# Interface mutations in a minibinder against a Sulfurimonas DUF5666 protein

The starting design is a 94-residue, four-helix minibinder directed at a DUF5666 domain-containing protein from Sulfurimonas.

Starting design: KKKKFTKKQKRLLKKYNKEFARLTKRIFKELGFGDIDGLSSAQAKAFVAAIFSIVGFSDEEEQYFYYYLGSTFSKPTRQKIQVYLYEYRRRRRQ

Target, possibly a single domain of the protein: MAFRVTTQGELHNLDIVAGQQYQIRYINKDYYNGEETIEEGMGTAIITDGNIYFSVVDPYGMDKLVMQVQVIQR

Backbone model:
């Protein structure tokens, strides 16, 4: 399936609940070597000022915001 | 299983944690914040604006700032800071 970012408009139609986990594909940037890869995993939904964001746990065990997200239905 | 930081990365973690802690303490004092944690959305916005006035935030600085946030703030608080940092950087690129 081709990667496509789910827009804010589309996200609002998915009944996203803050704090819940969703299966997502996202662009991961490795800041040490500059490589961008498409990753898949569970992201935690964050709602701030009416916008929906997702947080993932990075390979070092720290949560970080991810920006280019495709929500996969579960 | 998590990745382990290299010795070079650990030195950078110490360096950035020390600098970001110093800046955070100064900014909180100037803005009149009492607690390091439990920031409102307005407080998180003000903190992000203030620290951006001091730090240009290269990709490296941003990465280590995220690690500093993870070691310093509770999850709800650091999530707010991360969102406002993203929005602040996005607007500056326009």
């Amino acid at each position: 399936m081709a990667f496509r970012v789910t827009t804010q408009g589309e996200l609002h139609n998915l009944d996203i609940v803050a704090g819940q986990q969703y299966q997502i594909r996202y662009i991961n940037k490795d800041y040490y070597n500059g490589e961008e890869t498409i990753e898949e995993g569970m992201g935690t939904a964050i709602i701030t000022d009416g916008n929906i964001y997702f947080s993932v746990v990075d390979p070092y065990g720290m949560d970080k915001l991810v920006m280019q997200v495709q929500v996969i239905q579960r | 299983k998590k990745k382990k930081f290299t010795k070079k990365q650990k030195r950078l973690l110490k360096k950035y944690n020390k600098e970001f802690a110093r800046l955070t303490k100064r900014i909180f004092k100037e803005l009149g914040f009492g607690d390091i944690d439990g920031l409102s959305s307005a407080q998180a916005k003000a903190f992000v604006a203030a620290i951006f006035s001091i730090v240009g935030f290269s990709d490296e600085e941003e990465q280590y700032f995220y690690y500093y946030l993870g070691s310093t703030f509770s999850k709800p608080t650091r999530q707010k800071i991360q969102v406002y940092l993203y929005e602040y950087r996005r607007r500056r690129r326009q």

All structures and outcomes here come from computational prediction, with nothing measured in a laboratory. Residues belong to the binder unless assigned to the target.

In the N-terminal loop, Lys2, Lys3 and Phe5 gather around target Tyr60. Helix 1 reaches target Tyr32, and helix 3 meets target Lys29, Tyr31, Tyr32, Asp58 and Met62. Helix 4 covers a largely hydrophobic strand surface formed by target Ile46, Thr48, Tyr53 and Leu65. Lys45 and Arg78 form salt bridges with target Asp49 and Asp63, respectively.

Each candidate is built on and compared with the baseline, the best design so far.

## Serine in place of Lys3 and Tyr67

Lys3 lies against target Pro59 and Tyr60, sharing a backbone hydrogen bond with the proline. Tyr67, in helix 3, hydrogen-bonds to target Asp58 and touches target Met62.

The modelled interface deteriorates, and the baseline stands. No reliable binding arrangement emerges, but serine is probably too short to replace either side chain's packing.

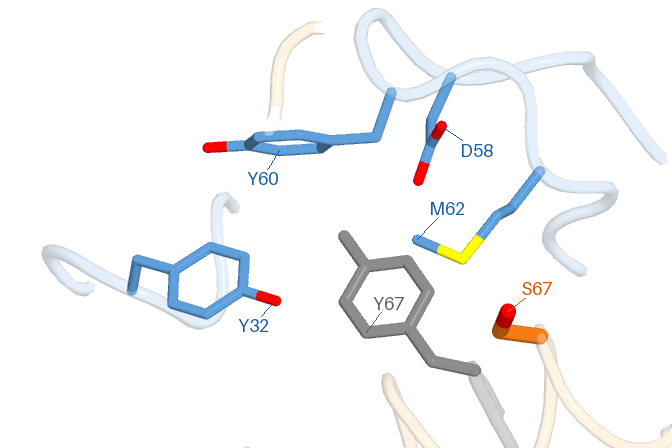
Serine in place of Tyr67 near target Tyr32, Asp58, Tyr60 and Met62, with the old side chain gray, the new one orange and target residues blue. Only one of the repeated predictions is pictured each time, with dashes for its possible hydrogen bonds; the text follows the consensus of the predictions, so the two can differ.

## Arginine in place of Gln9, asparagine in place of Gly70, glycine in place of Tyr88

Gln9, in helix 1, rests on target Tyr32. Gly70, in helix 3, grazes target Met62, while Tyr88, in helix 4, has no consistent partner.

The candidate is level with the baseline and is not kept. Arg9 hydrogen-bonds to target Tyr31, Tyr32 and Tyr60, and Asn70 to target Asp63. Losses may offset these gains: Tyr64 stops packing against target Tyr32, and Gln82 loses its bond to target Leu65.

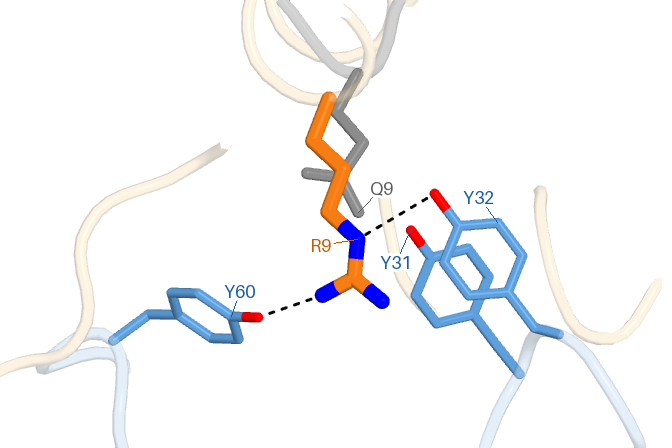
Arginine in place of Gln9, with target Tyr31, Tyr32 and Tyr60.

## Leucine in place of Glu62, arginine in place of Gln82

Glu62, in helix 3, only brushes target Tyr31, whereas Gln82, in helix 4, hydrogen-bonds to the target backbone at Asp63 and Leu65.

By the score, this pair is inferior, and the binder's placement becomes uncertain. Arginine may be too long to reproduce glutamine's bonds, although its effect is not isolated.

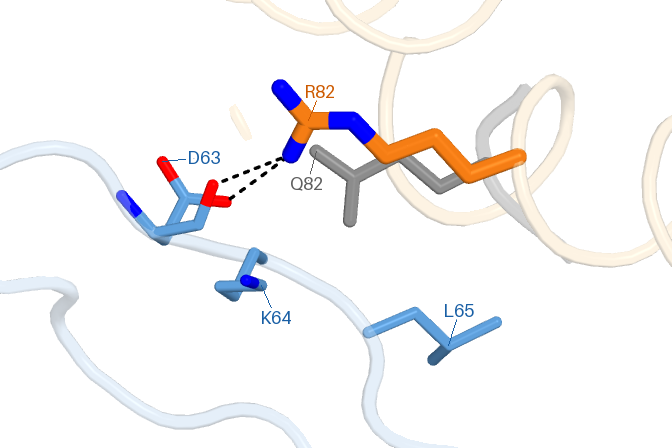
Arginine in place of Gln82, with target Asp63, Lys64 and Leu65.

## Serine in place of Phe5, leucine in place of Arg78

Phe5 sits against target Tyr60, and Arg78, in helix 4, pairs with target Asp63.

The modelled interface deteriorates, leaving no dependable pose. Removing an aromatic contact, a complementary charge or both could be responsible.

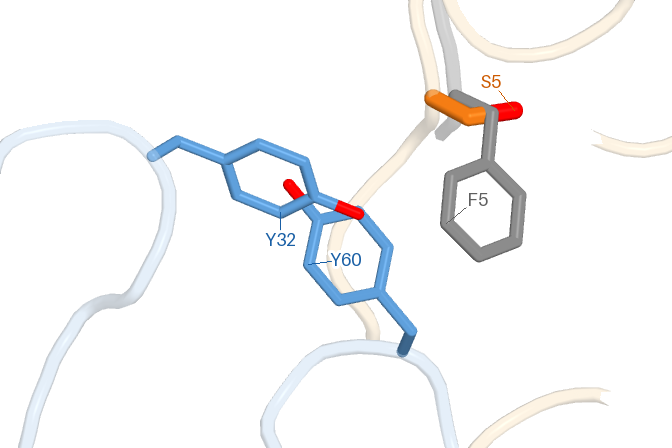
Serine in place of Phe5, with the variant laid onto the earlier design's pose beside target Tyr32 and Tyr60.

## Glutamine in place of Lys45, tryptophan in place of Tyr67, leucine in place of Gln82

Lys45, in helix 2, pairs with target Asp49. Tyr67 hydrogen-bonds to target Asp58, and Gln82 to the target backbone.

This candidate is inferior by the score and cannot be placed with confidence. Each mutation removes a polar group that engages the target, which added hydrophobic surface apparently fails to replace.

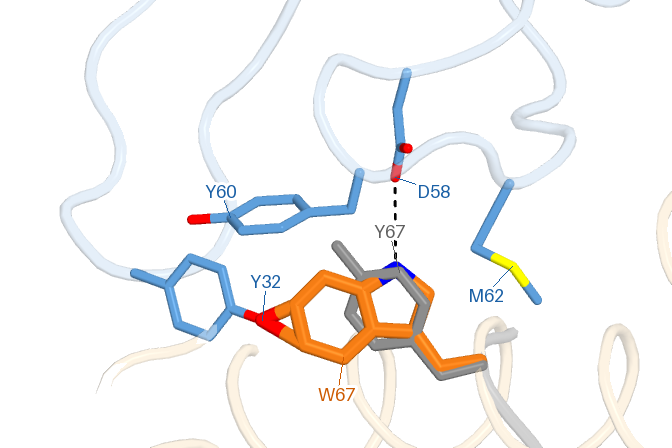
Tryptophan in place of Tyr67, with target Tyr32, Asp58, Tyr60 and Met62.

## Asparagine in place of Gly70, isoleucine in place of Tyr86, glutamine in place of Glu87, leucine in place of Arg90

Gly70 scarcely reaches target Met62. In helix 4, Tyr86 covers target Tyr53, Leu65 and Met67, Glu87 hydrogen-bonds to target Tyr53, and Arg90 has no stable contact.

The modelled interface improves, and all four mutations enter the baseline. Asn70 packs against target Met62 and bonds to the backbone of target Asp63. Ile86 keeps the tyrosine's partners, Leu90 grazes target Met67, and Gln87 bonds to target Tyr53 and Asp49, although Tyr84 loses its bond to the latter. A neutral amide may suit this acidic neighbourhood better than glutamate, but no single mutation can be credited.

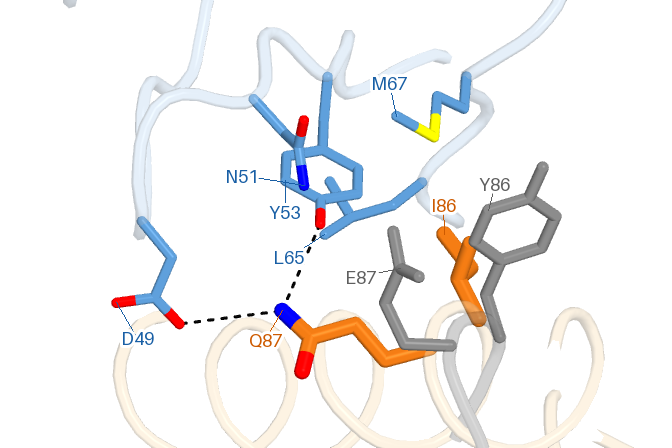
Isoleucine in place of Tyr86 and glutamine in place of Glu87, with target Asp49, Tyr53, Leu65 and Met67.

## Lysine in place of Leu12, arginine in place of Gln87 and Leu90

Leu12, in helix 1, touches target Tyr32. Gln87 bridges target Asp49 and Tyr53, and Leu90 skims target Met67.

The result is inferior by the score. Lys12 disengages, Arg90 remains marginal, and Arg87 forms a salt bridge with target Asp49 but gives up target Tyr53. Tyr67 also loses its bond to target Asp58. The new charge pair seemingly does not cover these losses.

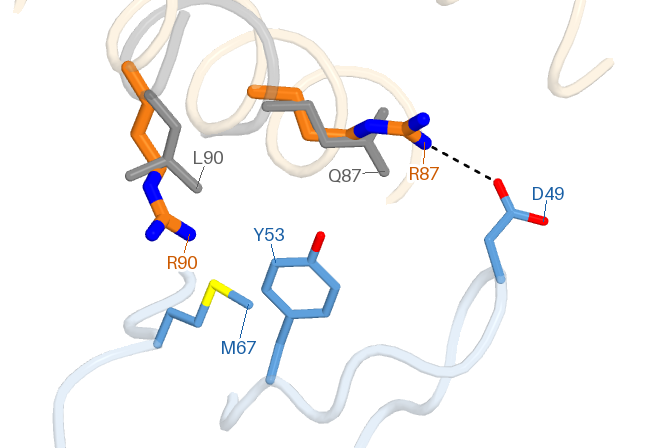
Arginine in place of Gln87 and Leu90, with target Asp49, Tyr53 and Met67.

## Threonine in place of Lys3, tyrosine in place of Phe5, glutamate in place of Arg78

In this baseline, Lys3 contacts target Asp30, Pro59 and Tyr60, Phe5 touches target Tyr60 and Met62, and Arg78 pairs with target Asp63.

The modelled interface deteriorates sharply. Thr3 and Glu78 make no lasting contact, and Tyr5 moves to target Tyr32. Although Lys75 takes over the salt bridge, a loosened loop and an acid near target Asp63 are both plausible costs.

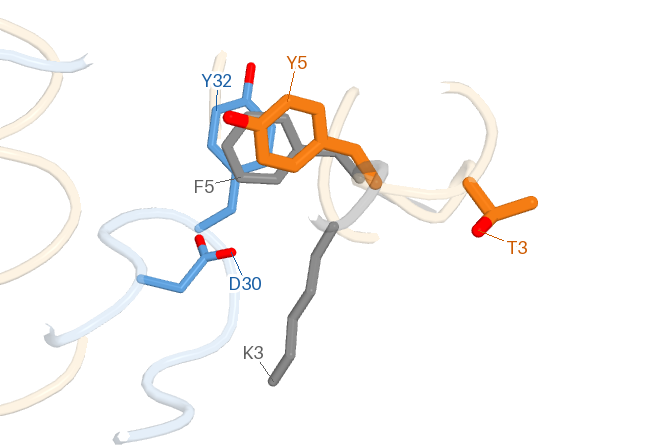
Threonine in place of Lys3 and tyrosine in place of Phe5 near target Asp30 and Tyr32, with the old binder laid onto the new pose.

## Leucine in place of Lys2, arginine in place of Gln9

Lys2 lies along target Tyr60 and Gly61. Gln9 touches target Tyr32 and hydrogen-bonds to target Tyr60.

By the score, the candidate is inferior. Arg9 keeps both partners and adds a salt bridge to target Asp30, while Leu2 retains only target Gly61. These contacts do not clearly explain the decline.

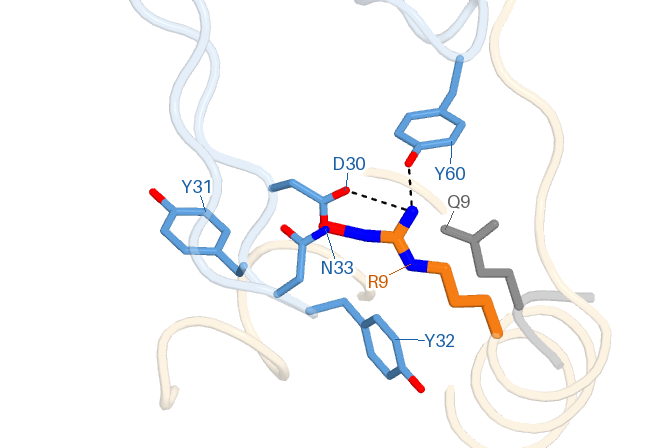
Arginine in place of Gln9, with target Asp30, Tyr32 and Tyr60.

## Tyrosine in place of Asp59, arginine in place of Tyr67, proline in place of Ile86

Asp59, in helix 3, pairs with target Lys29. Tyr67 engages target Asp58 and Met62, and Ile86 covers target Tyr53, Leu65 and Met67.

A large deterioration of the modelled interface follows, with no trustworthy pose. Proline may distort helix 4, compounding the removal of a salt bridge and the aromatic ring at position 67.

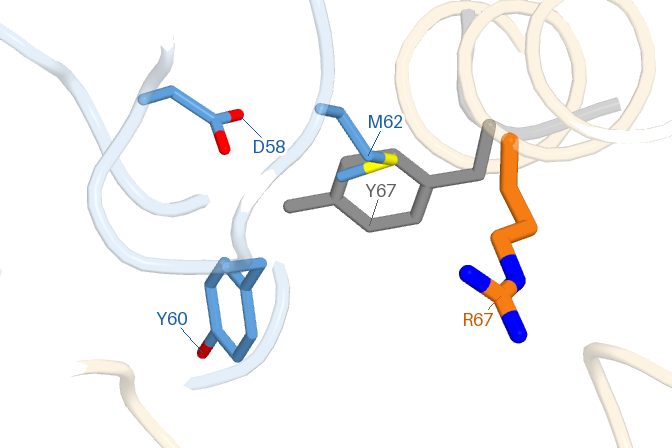
Arginine in place of Tyr67, with target Asp58, Tyr60 and Met62.

## Leucine in place of Lys2, methionine in place of Tyr64, arginine in place of Asn70

Lys2 contacts target Tyr60 and Gly61, and Tyr64, in helix 3, now only brushes target Tyr31. Asn70 fits against target Met62 and Asp63.

The modelled interface deteriorates. Leu2 keeps target Gly61, and Met64 meets target Tyr31. Arg70 forms a salt bridge with target Asp63, but its backbone partner becomes target Gly61. The longer side chain may disturb neighbouring packing, since Phe5 leaves target Met62.

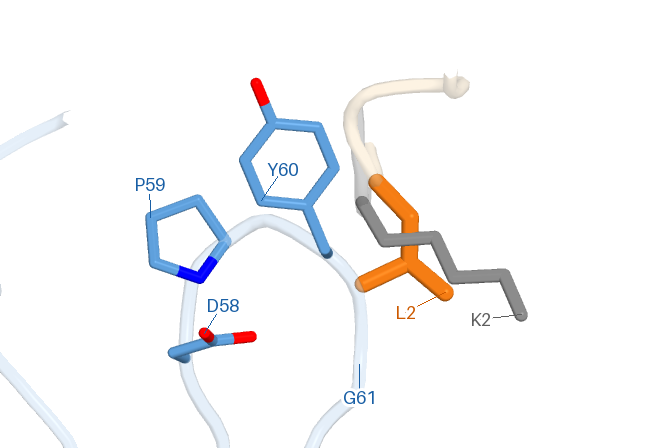
Leucine in place of Lys2, with target Asp58, Pro59, Tyr60 and Gly61.

## Arginine in place of Lys4, tryptophan in place of Phe5, phenylalanine in place of Tyr64, lysine in place of Asn70

Lys4 and Tyr64 lightly touch target Tyr60 and Tyr31, respectively. Phe5 spans target Tyr60 and Met62, and Asn70 bonds to the backbone of target Asp63.

This combination is far inferior by the score. Arg4 stays peripheral, Trp5 retains only target Tyr60, and Phe64 meets target Tyr32. Lys70 abandons target Asp63 for the backbone of target Gly61, again suggesting that a long cation fits poorly here.

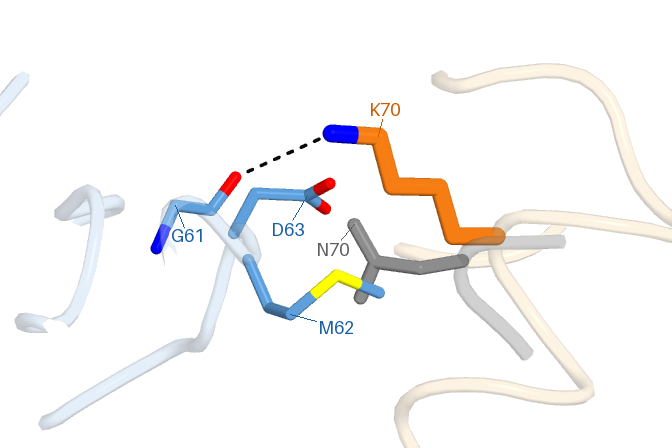
Lysine in place of Asn70, with target Gly61, Met62 and Asp63.

## Lysine in place of Leu12, alanine in place of Val83 and Tyr88

Leu12 touches target Tyr32, and Val83, in helix 4, sits on target Thr48 and Tyr53. Tyr88 lacks a regular partner.

The modelled interface holds roughly steady, so the baseline is retained. Ala83 keeps both partners, Lys12 and Ala88 have none, and Gln87 loses its bond to target Asp49. A smaller residue thus seems tolerable at position 83, and Leu12's contact appears dispensable.

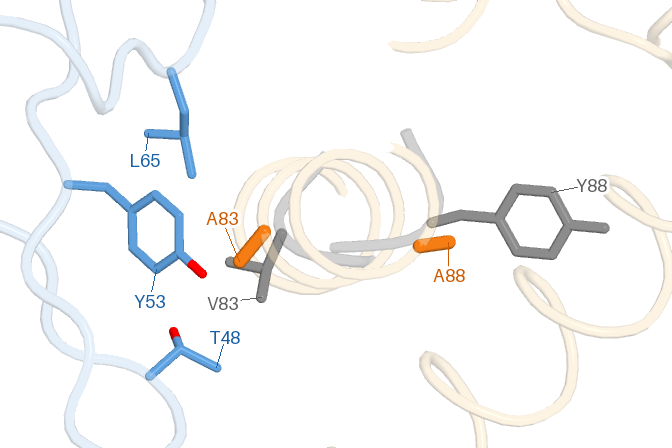
Alanine in place of Val83 and Tyr88, with target Thr48, Tyr53 and Leu65.

## Methionine in place of Val83, glycine in place of Ile86

Together, Val83 and Ile86 cover target Thr48, Tyr53, Leu65 and Met67.

The modelled interface deteriorates severely, and the binder finds no convincing position. Methionine may crowd the site, while glycine removes a hydrophobic side chain and tends to destabilize helices.

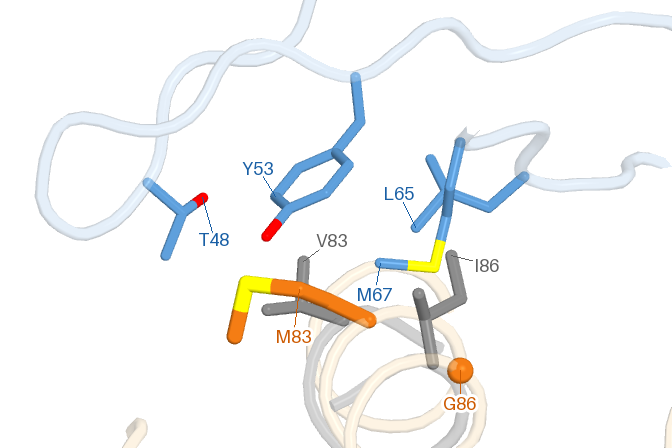
Methionine in place of Val83 and glycine in place of Ile86, with target Thr48, Tyr53, Leu65 and Met67.

## Leucine in place of Lys3, tryptophan in place of Phe5

Lys3 pairs with target Asp30 and lies against target Pro59 and Tyr60. Phe5 contacts target Tyr60 and Met62.

Little changes by the score, and neither mutation is kept. Leu3 preserves the packing and the backbone bond to target Pro59, and Trp5 keeps both partners, although Lys2's packing and Tyr67's hydrogen bond lapse. At position 3, backbone pairing and packing probably matter more than charge.

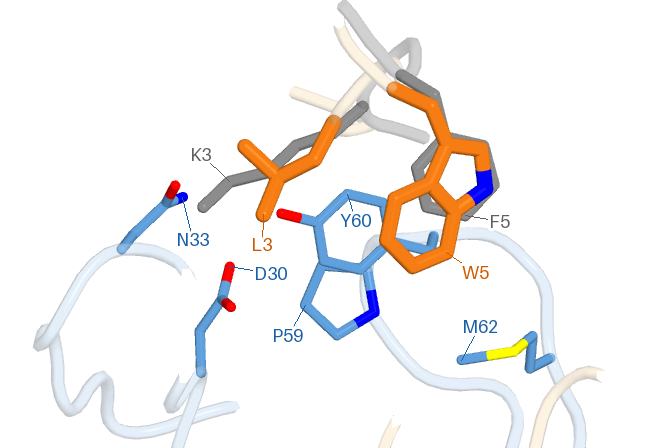
Leucine in place of Lys3 and tryptophan in place of Phe5, with target Asp30, Pro59, Tyr60 and Met62.

## Leucine in place of Lys2, glutamate in place of Gln43 and Gln79

Lys2 touches target Tyr60 and Gly61. Gln43, in helix 2, has no persistent contact, and Gln79, in helix 4, rests on target Ile46.

The candidate is superior by the score and becomes the baseline. Glu79 adds packing against target Leu65 and a hydrogen bond to target Ser55. Leu2 keeps target Gly61, Glu43 remains free, and Gln9 redirects its hydrogen bonding to target Tyr32 and Asn33. Glu79 is a plausible contributor, since carboxylates readily accept bonds from hydroxyls, but it is not tested alone.

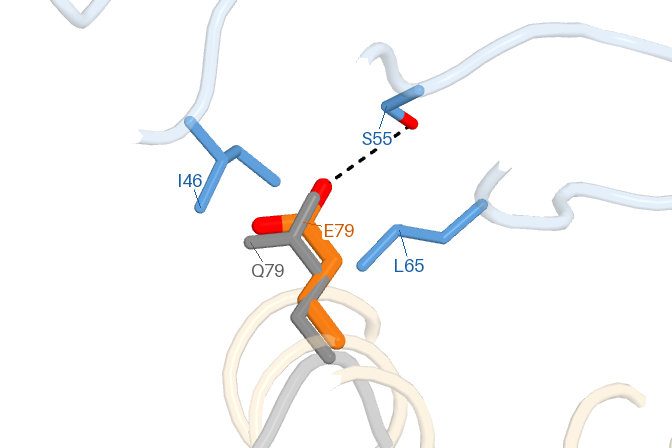
Glutamate in place of Gln79, with target Ile46, Ser55 and Leu65.

## Histidine in place of Lys3, isoleucine in place of Gln9, phenylalanine in place of Asn70 and Gln82

Lys3, Gln9, Asn70 and Gln82 hydrogen-bond to the target backbone at Pro59, Tyr32, Asp63 and Leu65, respectively. Lys3 also pairs with target Asp30 and Glu35.

The modelled interface deteriorates greatly, and the binder shifts. His3 disengages, while Ile9 touches target Tyr32, Phe70 touches target Met62, and Phe82 spreads over target Ile46, Ser55, Asp63 and Leu65. Nonpolar packing apparently cannot replace the directional bonds that position the binder.

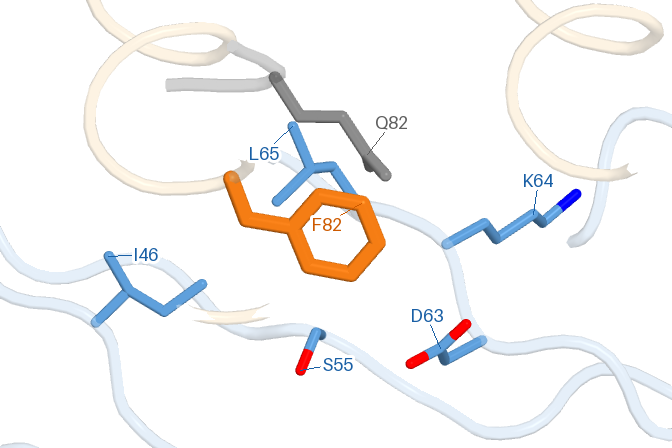
Phenylalanine in place of Gln82, with target Ile46, Ser55, Asp63, Lys64 and Leu65.

## Lysine in place of Glu19, asparagine in place of Ser41

Neither Glu19, in helix 1, nor Ser41, in helix 2, consistently touches the target.

The modelled interface improves, and both mutations are carried forward. The new residues also lack target partners, so direct contacts do not explain the gain. The effect may be indirect: Phe5 returns to target Met62, and Lys8 and Gln9 settle against target Tyr32.

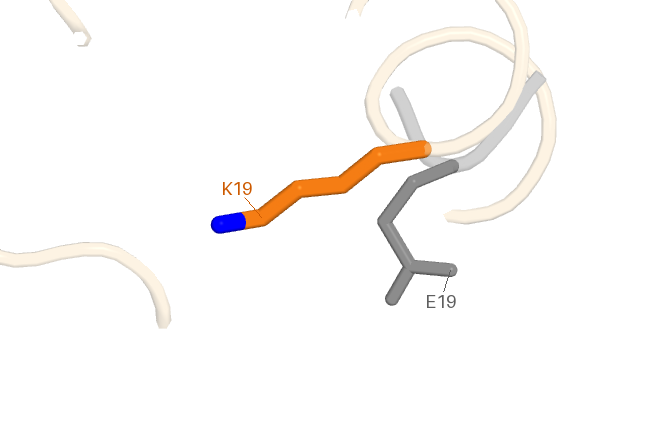
Lysine in place of Glu19, with no target residue close enough to draw.

## Proline in place of Asp59, leucine in place of Val83

Asp59 now hydrogen-bonds to target Tyr31, and Val83 nestles among target Thr48, Tyr53 and Leu65.

By the score, this candidate is far inferior. The binder's Pro59 touches target Tyr31 without the hydrogen bond, Leu83 and Glu79 lose target Leu65, and Tyr66 loses target Asp58. Proline may perturb helix 3, or the bulkier leucine may unseat helix 4.

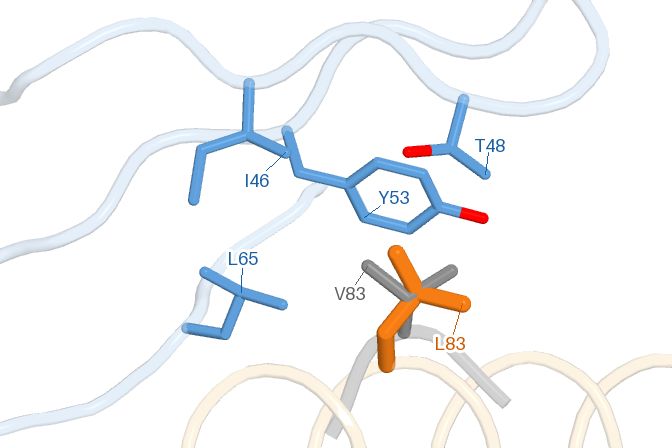
Leucine in place of Val83, with target Ile46, Thr48, Tyr53 and Leu65.

## The final design and what the predictions favor

The best design carries Leu2, Lys19, Asn41, Glu43, Asn70, Glu79, Ile86, Gln87 and Leu90. It is far superior to the start by the score, and its interface is confidently predicted.

Final design: KLKKFTKKQKRLLKKYNKKFARLTKRIFKELGFGDIDGLSNAEAKAFVAAIFSIVGFSDEEEQYFYYYLNSTFSKPTREKIQVYLIQYRLRRRQ

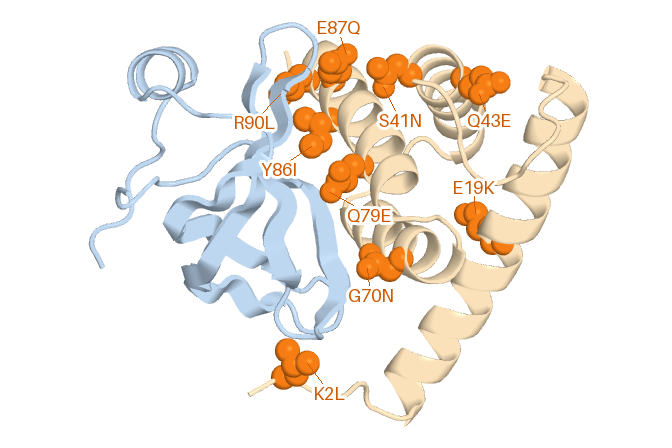
The final complex, with the target pale blue, the binder pale orange and side chains that differ from the start as orange spheres.

Because every candidate combines mutations, preferences at single positions are inferences. Over target Thr48, Tyr53 and Leu65, the predictions favor an intact helix 4 with compact hydrophobic side chains: valine or alanine at position 83 and isoleucine at 86. Glu79 flanks these against target Ile46, as does Gln87, bonded to target Asp49 and Tyr53.

Along the target stretch from Asp58 to Leu65, they favor precise polar contacts. The amides of Asn70 and Gln82 bond to the target backbone, Tyr66 and Tyr67 bond to target Asp58 while covering target Met62, and Arg78 complements target Asp63. Around target Pro59 and Tyr60, they favor lysine or leucine at position 3, with its backbone bond intact, and phenylalanine at 5, where tryptophan can be tolerated. Nearby, Asp59 and Gln9 engage target Tyr31 and Tyr32, respectively.

The predictions disfavor combinations that put larger residues at positions 70 or 83, place glycine or proline at 86, or replace Asp59, Tyr67, Arg78 or Gln82. An extra salt bridge or more nonpolar surface is no dependable substitute for the hydrogen bonds already in place.